Engineer: The site on the iron donor protein CyaY, from Acidobacteriota, is a stretch of strands and loops where greasy side chains sit among amides, hydroxyls and lysines. A helical minibinder has to cover the nonpolar parts while compensating any polar group it takes away from water.

The target sequence is: MLDELTFRRHADAAIESLKKSLILAEESNGDFEAEEQNGVLNILFEEPPAKFVITPNTPARQIWISALSTSFKLDWSDSAQDFVSAKDSLALKPLVAKLINQHLGEETVTLV

The 70-residue starting binder is: SEEEKEELRKIKEALSESINVLMDIFFEIIDYAKEKGMSEEEVEELKELLLAIIFSAFDLVEELEEAINQ

Predicted starting complex, target first:
Amino acid sequence: MLDELTFRRHADAAIESLKKSLILAEESNGDFEAEEQNGVLNILFEEPPAKFVITPNTPARQIWISALSTSFKLDWSDSAQDFVSAKDSLALKPLVAKLINQHLGEETVTLV
Amino acid sequence: SEEEKEELRKIKEALSESINVLMDIFFEIIDYAKEKGMSEEEVEELKELLLAIIFSAFDLVEELEEAINQ
Repeated sequence: MLDELTFRRHADAAIESLKKSLILAEESNGDFEAEEQNGVLNILFEEPPAKFVITPNTPARQIWISALSTSFKLDWSDSAQDFVSAKDSLALKPLVAKLINQHLGEETVTLV
Repeated sequence: SEEEKEELRKIKEALSESINVLMDIFFEIIDYAKEKGMSEEEVEELKELLLAIIFSAFDLVEELEEAINQ
């Protein structure tokens, strides 16, 4: 099991990187808004209304996402140097981009 | 069993919406604790406790998803 301090550093870096990518994508597309509160990252949509929640779960050593009435859980992968969903075979940013595109009915959002 | 799957989808959807509502309530509790002068360490412990409740809801959504997709 990944030790707690190492997990927190990886998760904080991943969340910060994701937040910056979302802000850039928001400027390009304008269909969602990213905000962070108490270490939890939210993605807010007006049309149609929805909210995605991305949060570290330190006891589980995972990043958890609530989106589209579904839960996603991502583990740290040393080989990928990123949090990865085994179920979806996607890292954090590609997974979130896919979920945004599913919600908006588009294929235009990429998170870099 | 198709009717049972549809009922499970409704429950899953309601539970997912509840995660958003509970998160908002928990942030209000955390903000109140900060205003009352709790230390940063105490606030972090409170946050972890409240988030554990949220994480139980995430687990239940996953269990419902698995049951629906059997």

Analyst: Every structure and binding effect we discuss is a computational prediction, with no measurement behind it.

Engineer: Each mutant builds on the best design so far and is compared with it. What does K12Y do in the binder's first helix?

Analyst: It is predicted to weaken binding greatly. Lys12 donates a hydrogen bond to the backbone of target Ser69, in a loop. A rigid ring may be unable to replace that flexible reach, but the mutant has no reliable docked structure to inspect. Lysine stays.

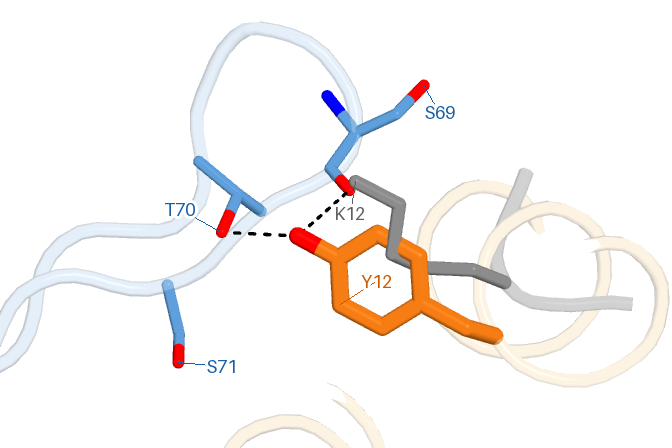
K12Y near target Ser69, Thr70 and Ser71, with the old side chain gray, the new one orange and target residues blue. Only one of the repeated predictions is pictured each time, with dashes for its possible hydrogen bonds; a bond that most other predictions lack is treated as absent in the text.

Engineer: And E7A, earlier in that helix?

Analyst: Predicted affinity is essentially unchanged. Neither glutamate nor alanine keeps a contact with the target, so this charge seems dispensable. The substitution is not kept.

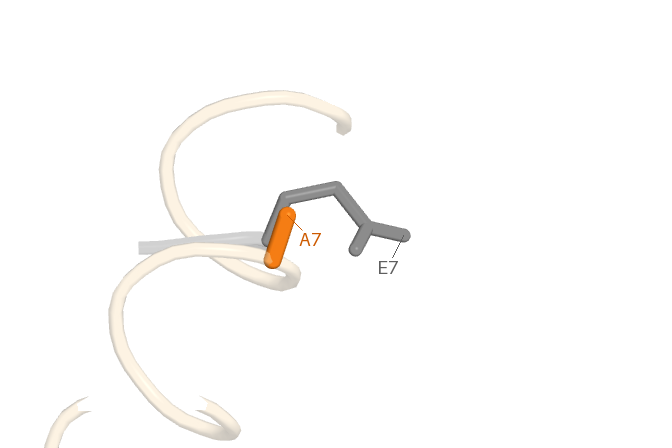
E7A, with no target residue close enough to be drawn.

Engineer: What about N20V, midway along the first helix?

Analyst: It is computed to be neutral. Valine rests against target Lys51 as asparagine does, while binder Met23 loses its contact with target Val40. A nonpolar side chain offers no evident advantage here, and Asn20 remains.

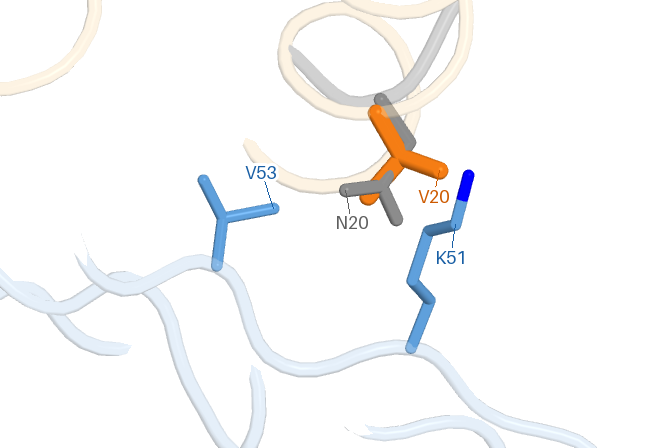
N20V beside target Lys51 and Val53.

Engineer: How does K34L fare, near that helix's end?

Analyst: Predicted binding holds level, and lysine is retained. Leucine cannot make the lysine's hydrogen bond to target Asn38. Binder Lys47 also loses its bond to that residue's backbone, and binder Glu48 its salt bridge to target Arg8, suggesting that these links contribute little on balance.

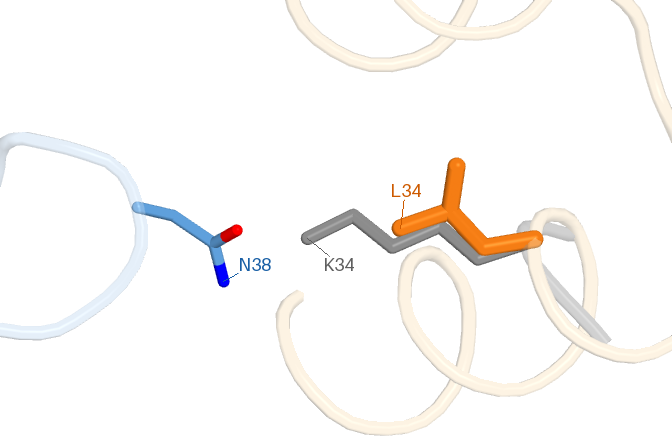
K34L beside target Asn38.

Engineer: In the second helix, what happens with F58M?

Analyst: It is predicted to strengthen binding and is carried forward. Phe58 lies against target Trp64, Ile65 and Ser66. Methionine gives up Ile65 but keeps the other two, along with the backbone hydrogen bond to target Ser71. Its flexible chain may settle against the strand more comfortably than a ring.

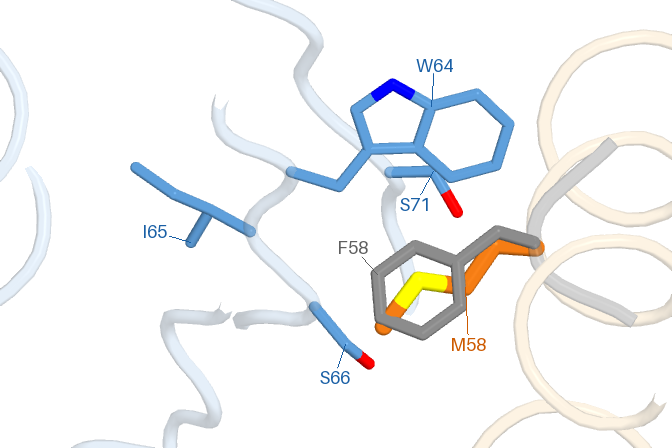
F58M with target Trp64, Ile65, Ser66 and Ser71.

Engineer: What comes of S16Q/F27V/K36N, all in the first helix?

Analyst: Predicted affinity decreases sharply, so the mutant is dropped. Beforehand, binder Ser16 meets target Ser69, binder Phe27 covers target Gln37, Asn38 and Val40, and binder Lys36 has no lasting partner. Afterward, the binder cannot be placed with confidence. Glutamine might crowd the loop, or valine might cover its patch poorly, but the effects cannot be separated.

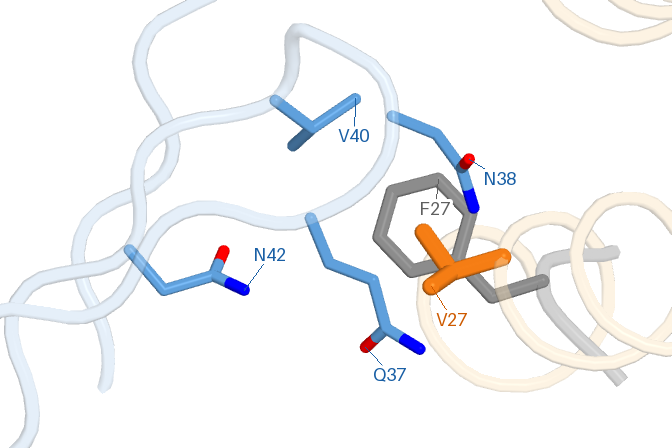
F27V with target Gln37, Asn38, Val40 and Asn42.

Engineer: And D24E/E62Q, one substitution in each helix?

Analyst: The pair is predicted to impair binding and is discarded. Binder Glu24 preserves the salt bridge to target Lys51, whereas binder Gln62 trades a salt bridge to target Lys73 for a hydrogen bond. Losing that charge pairing is a plausible cost, though the longer Glu24 could also matter. New packing elsewhere, including binder Met58 against target Val53, does not compensate.

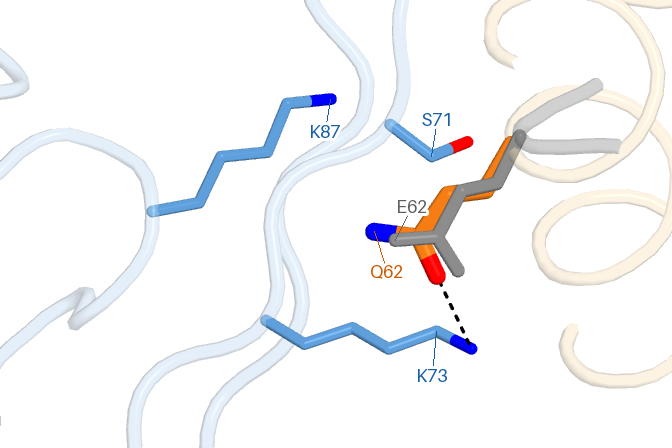
E62Q with target Ser71, Lys73 and Lys87.

Engineer: What does S16G/F27N do in the first helix?

Analyst: It is predicted to boost binding greatly, giving a new best design so far. Gly16 only grazes target Ser69. Asn27 stays against target Gln37, leaves Val40 and hydrogen-bonds to Asn38. Binder Phe26 and Ile30 now meet Asn38 too, and binder Met23 reaches target Val53. An amide may suit this amide-rich patch, and smaller side chains may let the helix sit closer, but neither substitution can take sole credit.

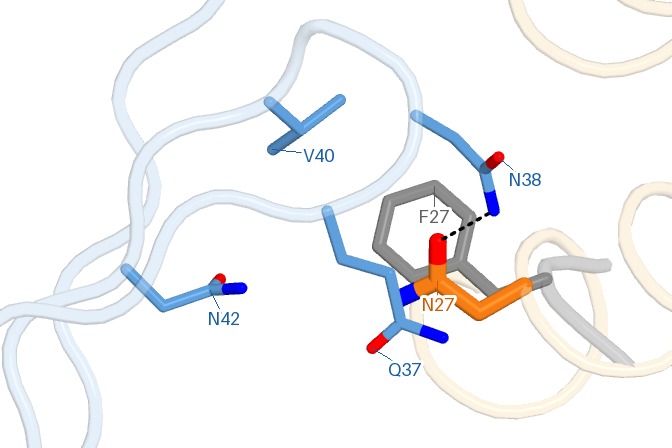
F27N with target Gln37, Asn38, Val40 and Asn42.

Engineer: How about K34Q/E44L, on either side of the turn between helices?

Analyst: There is no appreciable change in predicted affinity, and neither is adopted. Gln34 loses the hydrogen bond to target Asn38, and Leu44 loses the glutamate's faint contact with target Arg8. Both positions appear peripheral.

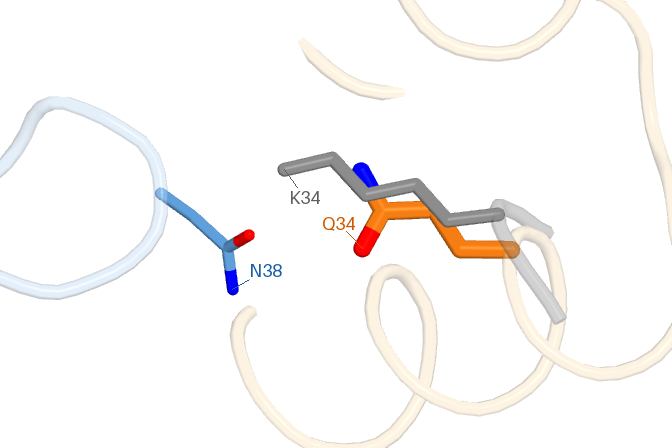
K34Q beside target Asn38.

Engineer: What if N20Q lengthens that first-helix amide?

Analyst: The computed effect is negligible, so Asn20 stays. Glutamine still leans on target Lys51 and adds a hydrogen bond to its backbone, while binder Glu48 loses its salt bridge to target Arg8. A new hydrogen bond may merely replace one previously made with water.

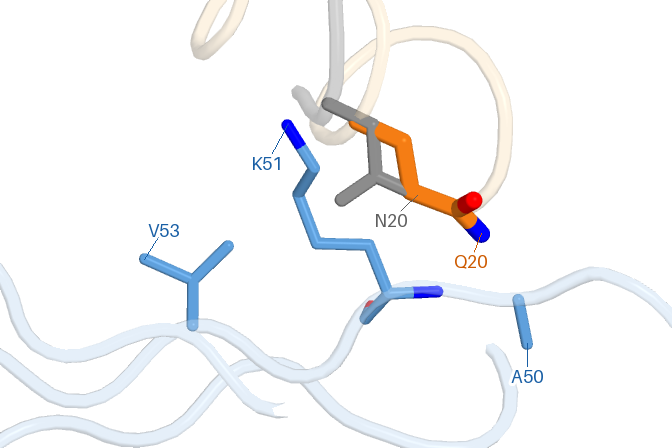
N20Q with target Ala50, Lys51 and Val53.

Engineer: And D31N, farther along the same helix?

Analyst: Predicted binding is about the same. Either side chain hydrogen-bonds to target Gln37 and Asn38, so these neutral partners apparently need no negative charge. Binder Phe26 loses its contact with Asn38, and the design keeps its aspartate.

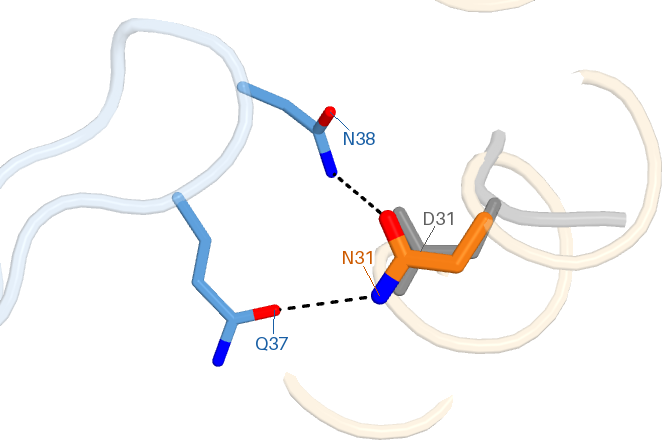
D31N beside target Gln37 and Asn38.

Engineer: What is the result of I19L/I30V/E48Q, spanning both helices?

Analyst: It is computed to be unfavorable and is set aside. Binder residue 19 only brushes target Ser66 either way, and binder Val30 still meets target Asn38 with one carbon fewer. Binder Gln48 loses the salt bridge to target Arg8. That bridge disappears harmlessly in other mutants, so altered packing may be responsible, though no substitution is isolated.

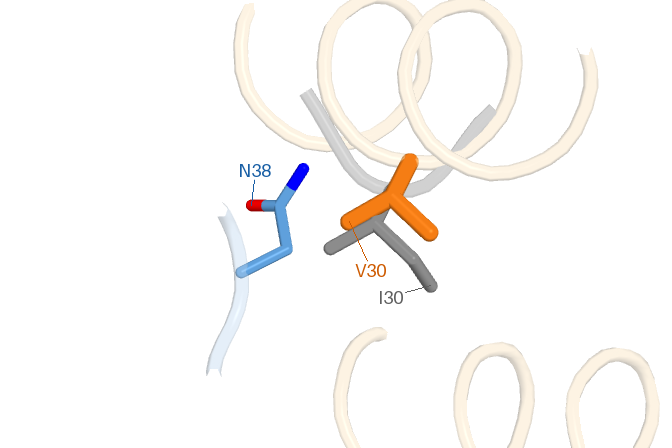
I30V beside target Asn38.

Engineer: How does I11A/L15V/F26Y fare in the first helix?

Analyst: Predicted affinity increases, and all three are carried forward. Tyr26 keeps the ring against target Asn38, adds a hydrogen bond to its backbone and reaches target Val40. Binder Ile19 also settles against target Ser66. Tyrosine's hydroxyl is an appealing explanation, but binder positions 11 and 15, despite having no stable target contact before or after, could alter how the helices sit.

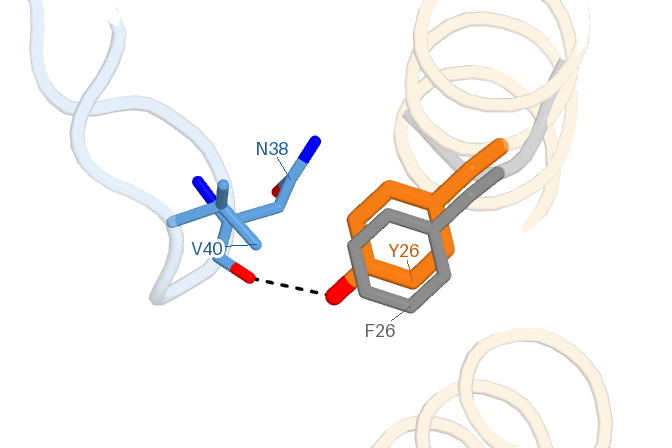
F26Y with target Asn38 and Val40.

Engineer: What about M23E, in the middle of that helix?

Analyst: It leaves predicted binding much as it is and is not kept. Glutamate retains methionine's contacts with target Val40 and Val53, adding a hydrogen bond to target Asn42 and a salt bridge to target Lys51. The cost of stripping water from a charge beside two valines may cancel those gains.

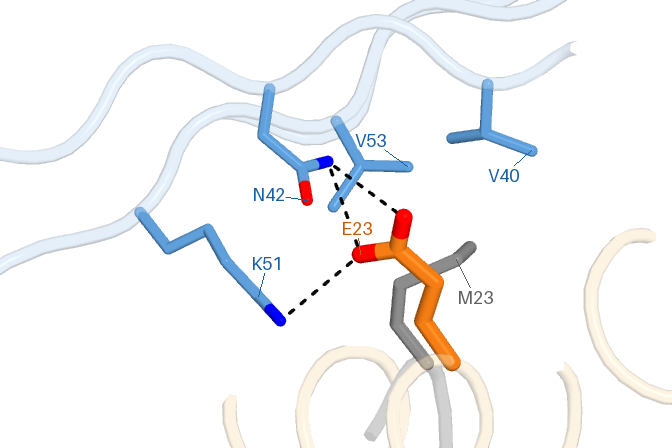
M23E with target Val40, Asn42, Lys51 and Val53.

Engineer: And I19L/N27Q, also in the first helix?

Analyst: This pair is predicted to diminish binding severely and is rejected. Leu19 scarcely reaches target Ser66, where isoleucine makes a firm contact. Gln27 keeps the bond to target Asn38 and adds one to the backbone of target Gln37. Binder Val61 gains contact with target Ser71, but binder Asn20 leaves target Lys51. Either the changed branching or the longer amide may shift the helix.

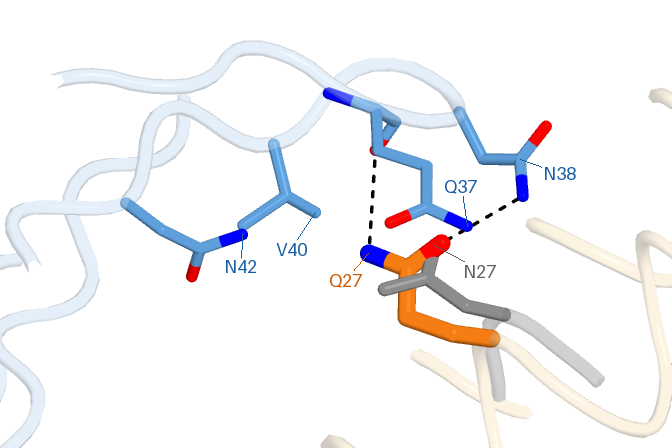
N27Q with target Gln37, Asn38, Val40 and Asn42.

Engineer: What happens with K12N, toward that helix's start?

Analyst: Predicted affinity decreases steeply, so Lys12 stays. Asparagine still hydrogen-bonds to the backbone of target Ser69, and binder Glu65 gains contact with target Thr70. The contacts do not explain the loss, though lysine's length or charge may matter.

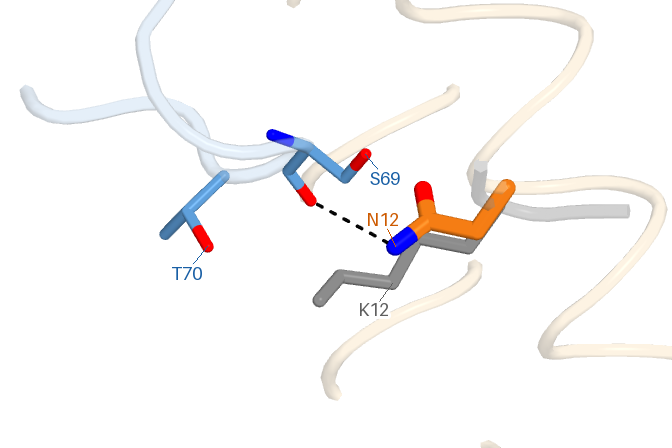
K12N beside target Ser69 and Thr70.

Engineer: How about L51V in the second helix?

Analyst: It is predicted to weaken binding, and leucine is retained. Leu51 just skims target Val40, while the shorter valine has no persistent target contact. So faint a contact is a thin explanation, and valine's lower preference for helices may contribute.

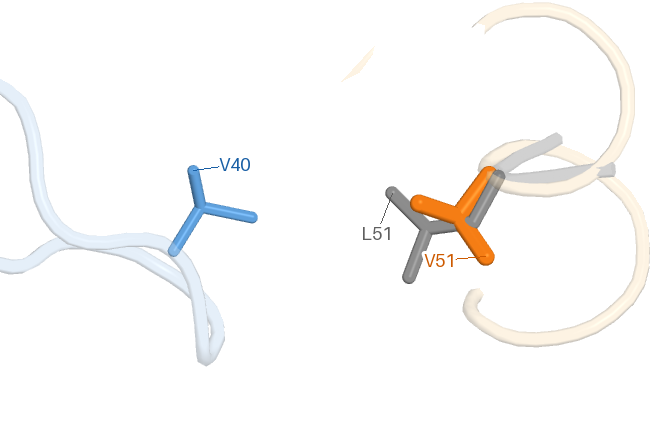
L51V near target Val40.

Engineer: What does K12M/I19L/N27Q do in the first helix?

Analyst: It is computed to be strongly unfavorable and is dropped. Met12 cannot donate lysine's hydrogen bond and only grazes target Ser69 and Thr70. Leu19 again loosens from target Ser66, Gln27 bonds to target Gln37 and Asn38, and binder Asn20 leaves target Lys51. A new salt bridge from binder Glu65 to target Lys87 brings no rescue. Since I19L/N27Q already carries a large predicted penalty, methionine's share is unclear.

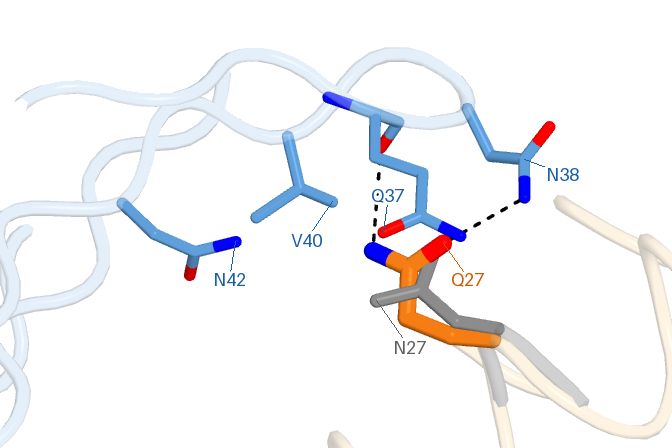
N27Q within the triple mutant, with target Gln37, Asn38, Val40 and Asn42.

Engineer: And M23A, in the same helix?

Analyst: It is predicted to improve binding and is kept. Alanine gives up target Val40 but still contacts target Val53. It favors helices and may fit this space more easily than the longer methionine or glutamate, with no flexible side chain to immobilize.

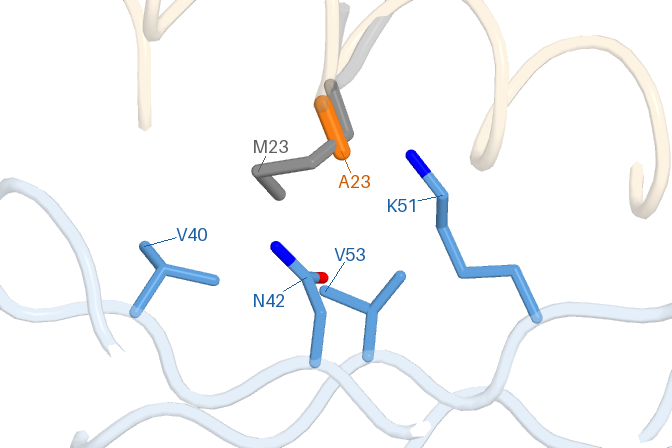
M23A with target Val40, Asn42, Lys51 and Val53.

Engineer: Which design comes out best overall?

Analyst: The one carrying I11A/L15V/S16G/M23A/F26Y/F27N/F58M. Its predicted binding is far stronger than the starting design's, and its interface is modelled with confidence.

Its sequence is: SEEEKEELRKAKEAVGESINVLADIYNEIIDYAKEKGMSEEEVEELKELLLAIIFSAMDLVEELEEAINQ

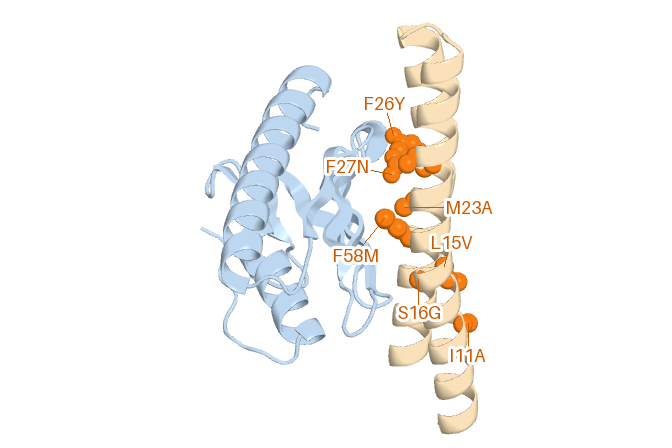
The final complex, with the target pale blue, the binder pale orange and side chains that differ from the start as orange spheres.

Engineer: So what does this target want from a binder?

Analyst: On the first helix, the predictions favor a small Ala23 over target Val53 and hydrogen-bonding partners around target Gln37 and Asn38. Binder Tyr26 and Asn27 supply those, although Tyr26 arrives with Ala11 and Val15, and Asn27 with Gly16, so their individual value is uncertain. Binder position 31 accepts aspartate or asparagine, while position 12 favors lysine at the backbone of target Ser69.

On the second helix, they favor flexible, nonpolar Met58 against target Val53, Trp64 and Ser66, and leucine over valine at binder position 51. Binder Phe55 also covers Trp64, and binder Asp59 and Glu62 pair with target Lys73, though none of these three is varied alone.

The predictions argue against replacing binder Lys12 and against I19L/N27Q, S16Q/F27V/K36N, D24E/E62Q and I19L/I30V/E48Q. Extra polar bonds from binder positions 20 and 23 bring no computed gain, which suggests that a side chain's fit matters more here than how many partners it finds.